Q: How does a small helical binder grip a site where exposed hydrophobic side chains sit among polar groups that cost energy to bury? The target is a MaoC/PaaZ C-terminal domain-containing protein from Actinomycetes.

Target sequence: MTHGATGLGSYEAWAELQAGTVLPSVTLEVTEQTVILVPVSTWDLFPGHHSPAYARSQGQPDMYLNTIALQGFVDRAITDHLGPDAWVRRRKIAMVDSVYPGDEIRGTATILAVRRGGESVEVDATVEVSTDRGVAVRAESTTHRYRSQ

Starting binder, 92 residues: SFFINLFADAKLKKMLAQYPNPKEAAEYLKSLIKLLERAKKILKNMIKKSDGKEKKILERLLDFVEEQLPNVKKYYKEAKKKSEEEEKKENR

Predicted starting complex, target first:
């Protein structure tokens, strides 16, 4: 087992990651509830994230998931596997296509590099978020973990 | 809290500046009221299913939504009144 009894990754499992490793995908069914609660919780008032009529007026088929929600999902593609002691230090994200209510999104992380220090490990990864229509988000992240006592 | 509501009001005013036409501002504000009413209903249902820290977080978000509704409704009434006054001038 590569992580602890609670399903959380160990420091040793994190340190043993290799470039080219593909982490198991995470998935999320996107609903109208999903699309509206994140902008409400962050007071993101842009109407494309909560008004289908506005979104259609701008050429979108429906209201769509906002950037903050997608950034959180990108992070989950790594942190769900590598545990709560991971810190995402840096994220670079490119929005390729929109995500709508009714979509299922799949996030898959591929490890690019692992840098081991004395008491810490730093991992670079790419993350791709996809729907049935193709890639919605491409991201790069740098995640850091210190050895805890 | 007072500081969160102050920032929320400032952000709402900034968004409303994108709608100088009172009719369009009223339409946006009406859709925002509907969003907040819907969010309130969803949050109440989620709170029923939650406990501990999760419940407290959801309750704070519900409180925020309930605090914003009167302010958004106030802006809506102002925009609607201005829209009706402009229609009356056009129909003299």
């Amino acid at each position: 087992m590569t992580h602890g009894a609670t399903g959380l990754g160990s420091y040793e499992a994190w340190a043993e990651l290799q470039a080219g490793t593909v982490l198991p995908s995470v998935t999320l069914e996107v609903t109208e509830q999903t699309v509206i609660l994140v902008p409400v919780s962050t007071w993101d008032l842009f109407p494309g994230h909560h008004s289908p009529a506005y979104a259609r007026s701008q050429g979108q088929p429906d209201m769509y998931l906002n950037t903050i929600a997608l950034q959180g999902f990108v992070d989950r593609a790594i942190t769900d596997h590598l545990g709560p002691d991971a810190w995402v230090r840096r994220r670079k994200i490119a929005m390729v296509d929109s995500v709508y209510p009714g979509d299922e999104i799949r996030g898959t992380a591929t490890i690019l590099a692992v840098r081991r220090g004395g008491e810490s490990v730093e991992v670079d990864a790419t993350v791709e978020v996809s729907t049935d229509r193709g890639v919605a988000v491409r991201a790069e992240s740098t995640t850091h973990r210190y050895r805890s006592q | 809290s007072f500081f969160i509501n102050l920032f929320a009001d400032a952000k709402l005013k900034k968004m409303l500046a994108q709608y100088p036409n009172p009719k369009e501002a009223a339409e946006y504000l009406k859709s925002l009221i509907k969003l907040l009413e819907r969010a309130k209903k969803i949050l109440k249902n989620m709170i029923k299913k939650s406990d501990g820290k999760e419940k407290k977080i959801l309750e704070r978000l519900l409180d925020f939504v309930e605090e914003q509704l009167p302010n958004v409704k106030k802006y809506y009434k102002e925009a609607k009144k201005k829209s009706e006054e402009e229609e009356k001038k056009e129909n003299r």

A: It has to cover the greasy parts while leaving polar groups a partner or access to water. Here, three binder helices meet a surface that includes the target's Leu37, Val40, Trp43 and Leu45. All structures and binding effects are computed, and none has been checked by experiment. Each design is compared with the reference, the best so far, and mutations are always in the binder.

Q: What does p.Leu12Arg/p.Leu43Ile/p.Leu61Glu do?

A: It is predicted to bind far worse. The original leucines rest against the target's Leu45, Leu37 and Ser41 respectively, and the mutant has no reliable placement. Putting charges where leucines pack is a plausible cause.

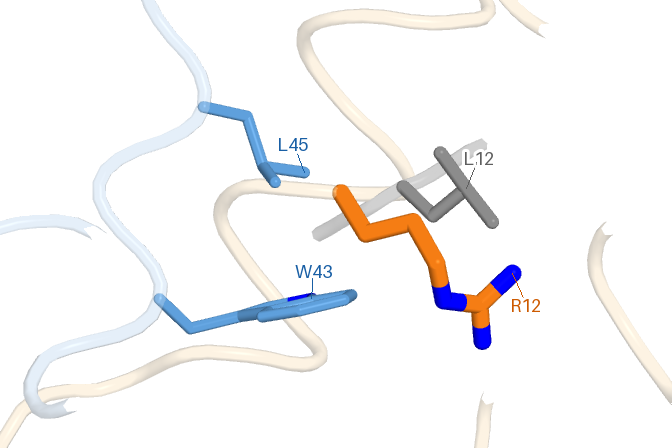
The p.Leu12Arg site near target Trp43 and Leu45, overlaid on the reference pose, with the old side chain gray, the new one orange and the target blue. Throughout, dashed lines are the polar contacts of just the one model drawn; the text goes by what most predictions agree on, which may be fewer bonds.

Q: And p.Phe7Trp/p.Met15Asp/p.Tyr28Phe/p.Leu35Met?

A: This ranks higher and becomes the reference. Trp7 reaches the target's Trp43, which Phe7 does not steadily touch. Phe28 trades a hydrogen bond to the backbone of target Leu45 for packing against that residue, and keeps Pro47. Asp15 still meets Leu45, while Met35 holds Val40 and His50 but, like binder Ile42, lets go of Ile36. Extra aromatic packing may explain the gain, though no mutation is tested alone.

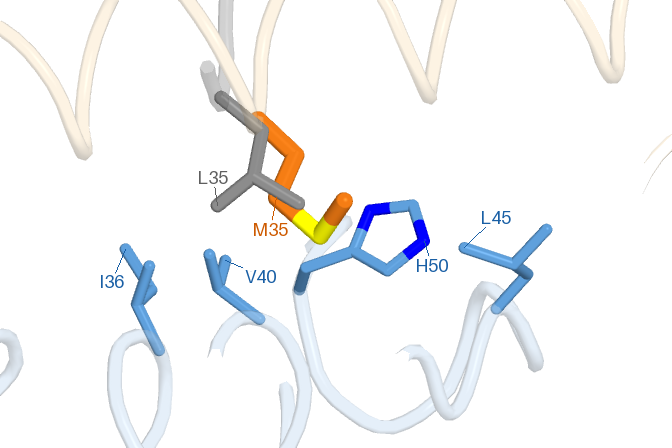
The p.Leu35Met site with target Ile36, Val40, Leu45 and His50.

Q: How does p.Tyr19Met/p.Ile42Leu/p.Leu61Asn fare?

A: It ranks far lower. Leu42 retains the target's Gln33 and Leu37, but Asn61 only grazes Ser41, position 19 loses a faint touch on Pro47, and binder Leu12 leaves Leu45. Thinner hydrophobic packing may be responsible.

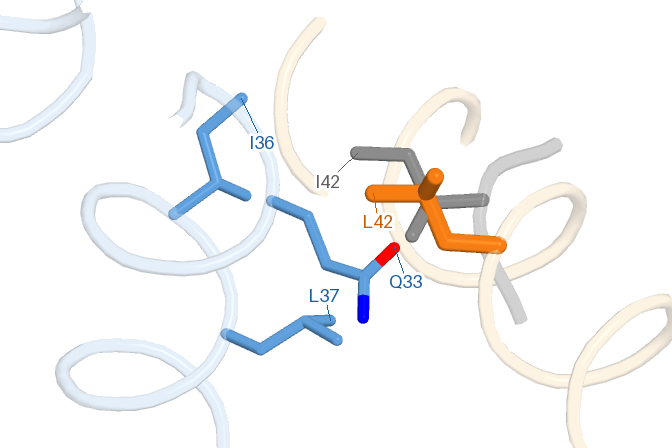
The p.Ile42Leu site with target Gln33, Ile36 and Leu37.

Q: What about p.Asp15Pro/p.Phe28Met/p.Leu61Arg?

A: These are expected to hurt badly, leaving the binding position uncertain. Proline may distort the first helix near the target's Leu45, methionine removes the ring lying on Leu45 and Pro47, and arginine brings a charge to the Ser41 contact.

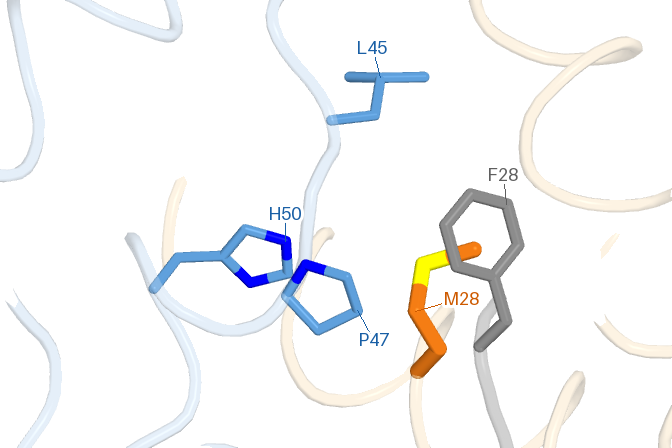
The p.Phe28Met site with target Leu45, Pro47 and His50.

Q: And p.Met35Glu/p.Leu36Met/p.Leu61Lys?

A: The design is far inferior by the score. In the reference, these positions cover the target's Val40 and His50, Trp43, and Ser41 respectively. The mutant finds no dependable fit, perhaps because glutamate and lysine resist leaving water.

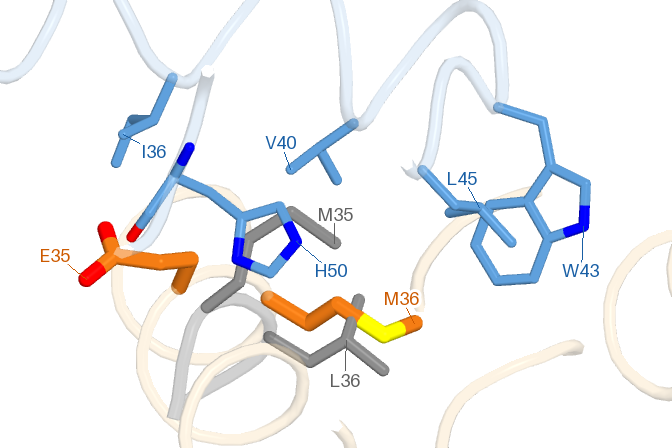
The p.Met35Glu/p.Leu36Met sites with target Ile36, Val40, Trp43, Leu45 and His50.

Q: What comes of p.Ala8Leu/p.Lys11Arg/p.Leu36Glu/p.Gln68Leu?

A: Predicted binding is much worse, with no settled arrangement. All four original residues pack around the target's Trp43, and Ala8 and Lys11 also hydrogen-bond to it. Added bulk and a carboxylate probably spoil that enclosure.

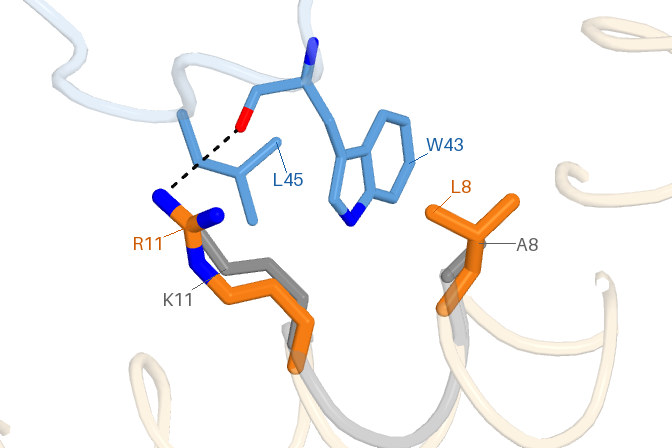
The p.Ala8Leu/p.Lys11Arg sites with target Trp43 and Leu45.

Q: What about p.Asp15Glu/p.Leu32Val/p.Lys89Leu/p.Glu90Asn?

A: It ranks about level, so the reference stays. Glu15 meets the target's Leu45 as Asp15 does, while the shorter Val32 merely brushes Leu45 and His50. Positions 89 and 90 have no steady target contact. Some loosening at position 32 seems tolerable.

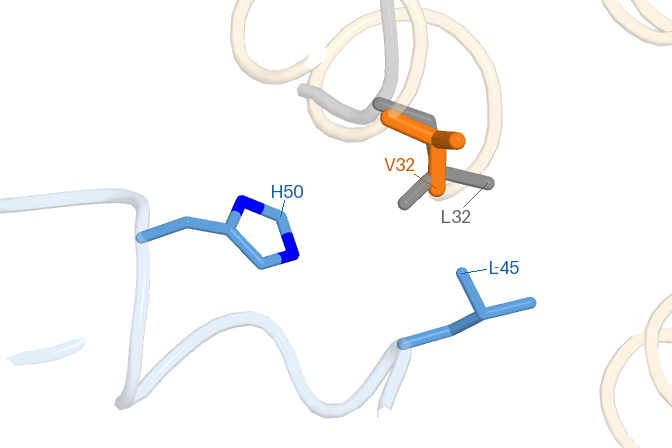
The p.Leu32Val site with target Leu45 and His50.

Q: And p.Phe28Asn/p.Leu36Phe/p.Ile42Lys?

A: This ranks much lower, and its docking is uncertain. Polar side chains replace the hydrophobic cover on the target's Leu45, Pro47 and Leu37, while Phe36 may crowd Trp43.

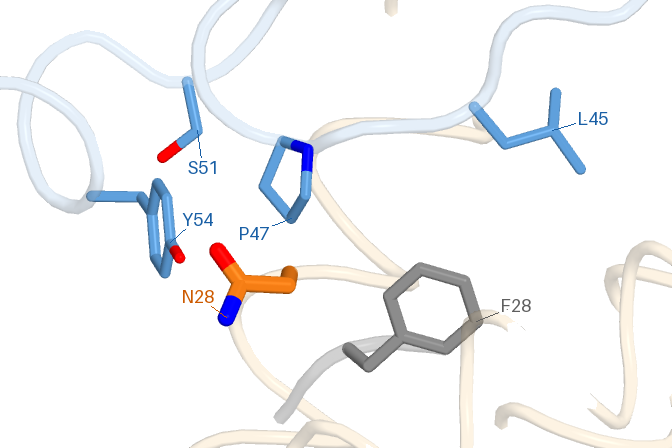
The p.Phe28Asn site with target Leu45, Pro47, Ser51 and Tyr54.

Q: How does p.Ala8Ile/p.Phe28Tyr/p.Leu61Tyr compare?

A: It is predicted to bind far worse. Tyr61 adds packing on the target's Leu37 and Val40 and hydrogen bonds to the Leu37 and Ser41 backbone, and Ile8 keeps its hold on Trp43. However, Tyr28 loses Leu45, and binder Lys11 loses its hydrogen bond to the Trp43 backbone. The larger side chains may gain contacts at the expense of the overall fit.

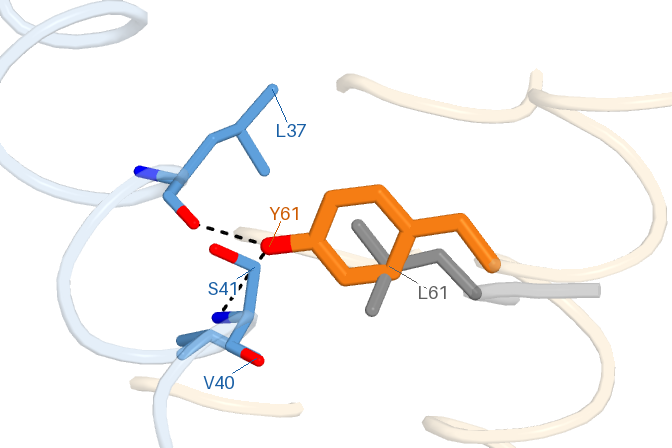
The p.Leu61Tyr site with target Leu37, Val40 and Ser41.

Q: What does p.Trp7Lys/p.Leu36Ile/p.Arg38Ser/p.Ile42Asn do?

A: It is expected to hurt. Ile36 still meets the target's Trp43, but Lys7 does not. Ser38 gives up the salt bridge to Glu32 and most packing on Ile36, Asn42 loses Leu37, and Lys11's hydrogen bond goes too. New contacts from binder Phe28 and Ser31 to His50 apparently cannot compensate.

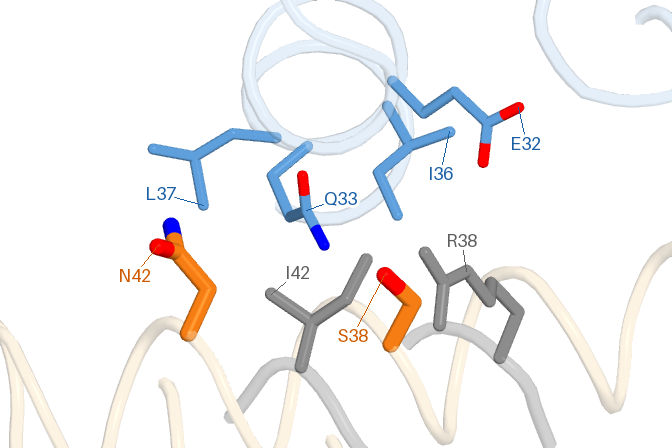
The p.Arg38Ser/p.Ile42Asn sites with target Glu32, Gln33, Ile36 and Leu37.

Q: And p.Tyr19Arg/p.Met35Tyr/p.Arg38Lys/p.Ile42Met?

A: The score puts it far below the reference. Tyr35 adds hydrogen bonds to the backbone of the target's Ile36 and Val40, Lys38 preserves the Glu32 salt bridge, and Met42 spreads onto Glu32 and Ile36. Arg19 loses only a marginal contact with Pro47, so the contacts do not explain the drop.

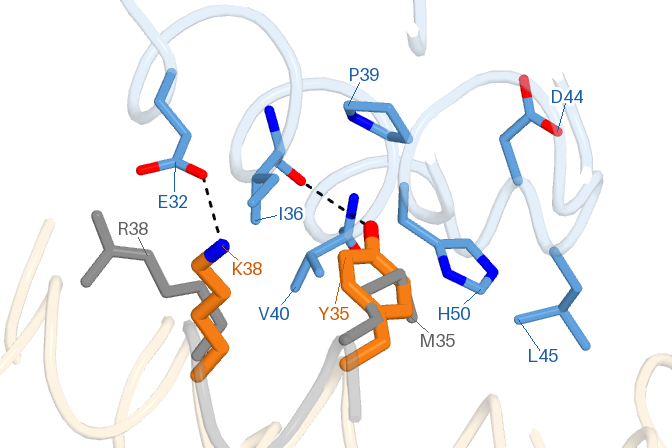
The p.Met35Tyr/p.Arg38Lys sites with target Glu32, Ile36, Val40, Leu45 and His50.

Q: What about p.Ala8Leu/p.Leu12Pro/p.Arg38Lys/p.Ile42Ser?

A: It ranks far lower, with no trustworthy placement. Leu8 may crowd the target's Trp43, Pro12 may bend the helix over Leu45, and serine offers Leu37 little of isoleucine's greasy surface. Lys38 at least conserves the charge facing Glu32.

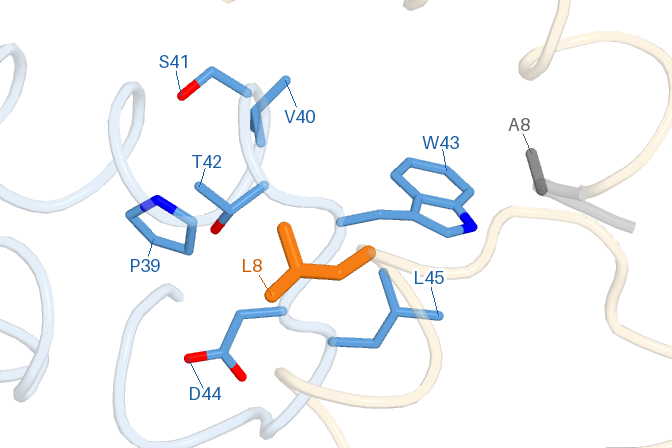
The p.Ala8Leu site, overlaid on the reference pose, with target residues Pro39 through Leu45.

Q: How does p.Lys11Arg/p.Phe28Gln/p.Arg38Glu/p.Met46Gln fare?

A: Much worse binding is predicted. Arg11 packs against the target's Trp43 without the hydrogen bond, Gln28 trades Leu45 for Tyr54, and Glu38 cannot form a salt bridge with the like-charged Glu32. Gln46 scarcely reaches Leu37, which binder Ile42 also loses. These losses seem to outweigh gains at Ile36, Val40 and His50.

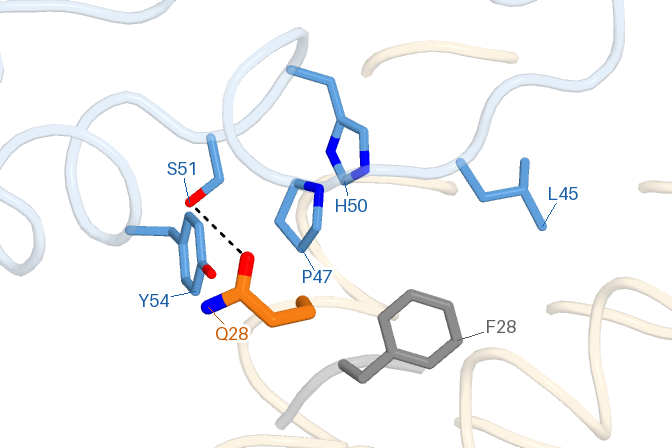
The p.Phe28Gln site with target Leu45, Pro47, His50, Ser51 and Tyr54.

Q: And p.Arg38Tyr/p.Ala39Leu/p.Ile42Gln/p.Gln68Tyr?

A: The set is expected to hurt severely, and no convincing fit emerges. Tyr38 removes the charge paired with the target's Glu32, and Gln42 puts an amide by Leu37. Leu39 and Tyr68 may be too bulky beside Val40 and Trp43.

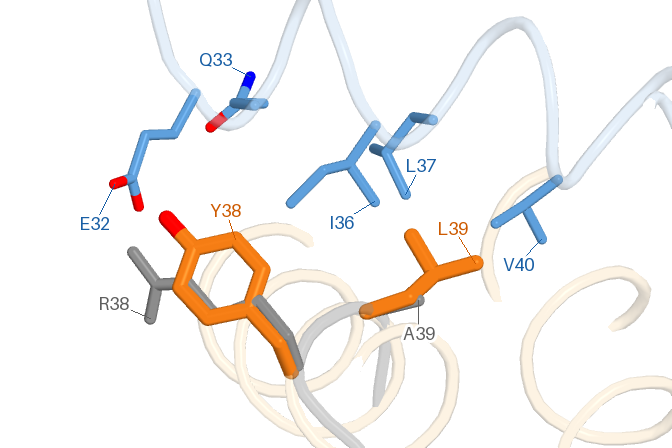
The p.Arg38Tyr/p.Ala39Leu sites, overlaid on the reference pose, with target Glu32, Gln33, Ile36, Leu37 and Val40.

Q: What comes of p.Trp7Met/p.Ala39Arg/p.Ile42Arg/p.Gln68Met?

A: It is far inferior by the score, again without a clear binding position. Two partners of the target's Trp43 change, and long, charged arginines replace the nonpolar residues on Val40 and Leu37, probably a poor match in both size and polarity.

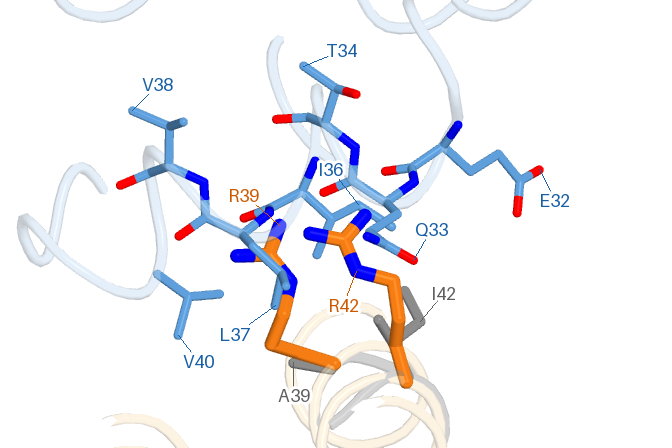
The p.Ala39Arg/p.Ile42Arg sites, overlaid on the reference pose, with target Gln33, Ile36, Leu37, Val40 and neighbors.

Q: What about p.Leu43Lys/p.Met46Val/p.Phe64Trp?

A: This ranks lower. Trp64 keeps the contact with the target's Trp43, but binder positions 42, 43 and 46 all come off Leu37. Uncovering that leucine likely costs more than new contacts with Ile36, Val40 and His50 return.

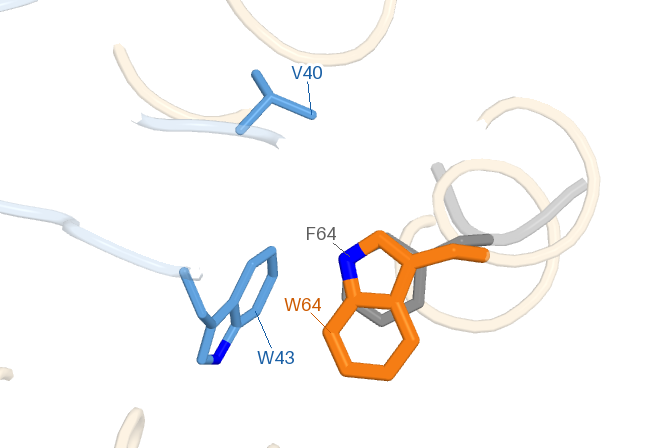
The p.Phe64Trp site with target Val40 and Trp43.

Q: And p.Leu29Val/p.Lys34Glu/p.Lys56Tyr?

A: It is predicted to bind better and becomes the reference. None of these positions in the second and third helices steadily touches the target, before or after, so contacts offer no explanation. An effect on the binder's own packing or charge is possible.

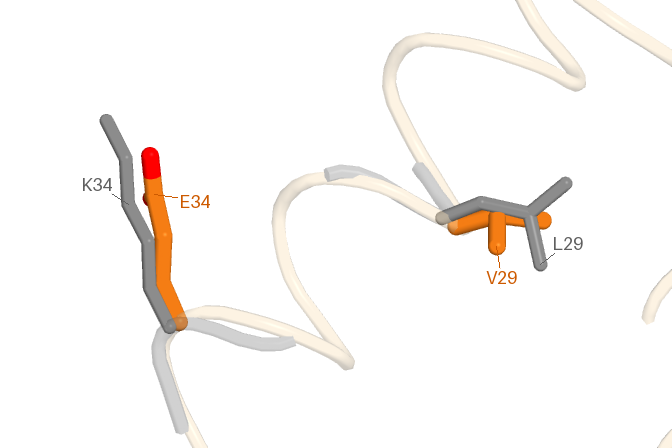
The p.Leu29Val/p.Lys34Glu sites, with no target residue near enough to draw.

Q: What does p.Leu6Ala/p.Ala17Glu/p.Asn45Asp/p.Glu85Ala do?

A: The ranking is essentially unchanged, and the reference stands. Neither the old nor the new side chains make steady contact with the target, which fits a neutral result.

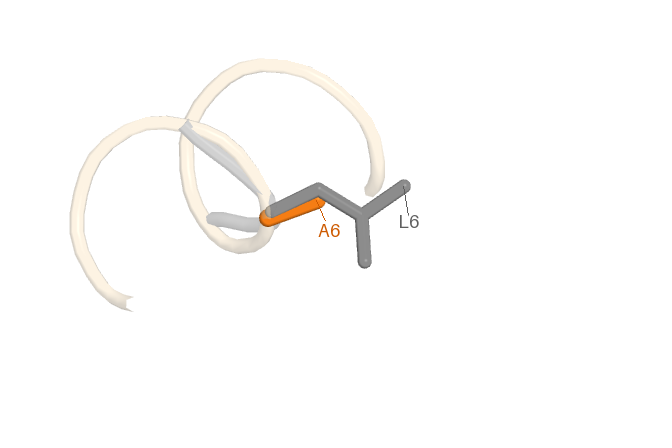
The p.Leu6Ala site, with no target residue near enough to draw.

Q: Which design is best overall?

A: The one carrying p.Phe7Trp/p.Met15Asp/p.Tyr28Phe/p.Leu29Val/p.Lys34Glu/p.Leu35Met/p.Lys56Tyr. It ranks far above the start, and its interface is predicted with confidence.

Final binder: SFFINLWADAKLKKDLAQYPNPKEAAEFVKSLIEMLERAKKILKNMIKKSDGKEKYILERLLDFVEEQLPNVKKYYKEAKKKSEEEEKKENR

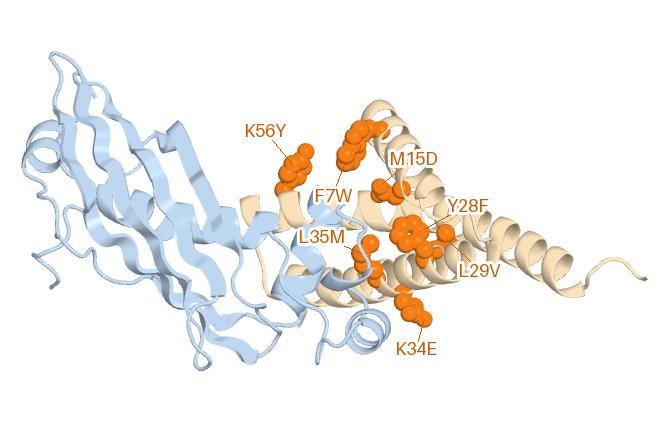
The final complex, with the target pale blue, the binder pale orange and side chains that differ from the start as orange spheres.

Q: What does this target want from a binder?

A: The predictions favor a close, mostly hydrophobic fit. The target's Trp43 is enclosed by binder Trp7, Ala8, Lys11, Leu36, Phe64 and Gln68, with hydrogen bonds from the Ala8 backbone and from Lys11. Target Leu45 takes nonpolar cover from Leu12, Leu32 and the ring of Phe28, which also lies on Pro47.

Further along, target Val40 suits the flexible Met35 and small Ala39, Leu37 suits the greasy Ile42, Leu43 and Met46, and Ser41 sits against Leu61. Binder Arg38 packs on target Ile36, though its salt bridge to Glu32 is absent from the final model.

The predictions disfavor charged or polar replacements at the hydrophobic contacts, extra bulk at binder positions 8 and 39, and proline in the first helix. Every design replacing Ile42 or Leu61 ranks lower, even when it gains contacts. Because mutations always come in groups, these preferences are inferred from patterns, and no single substitution's effect is established.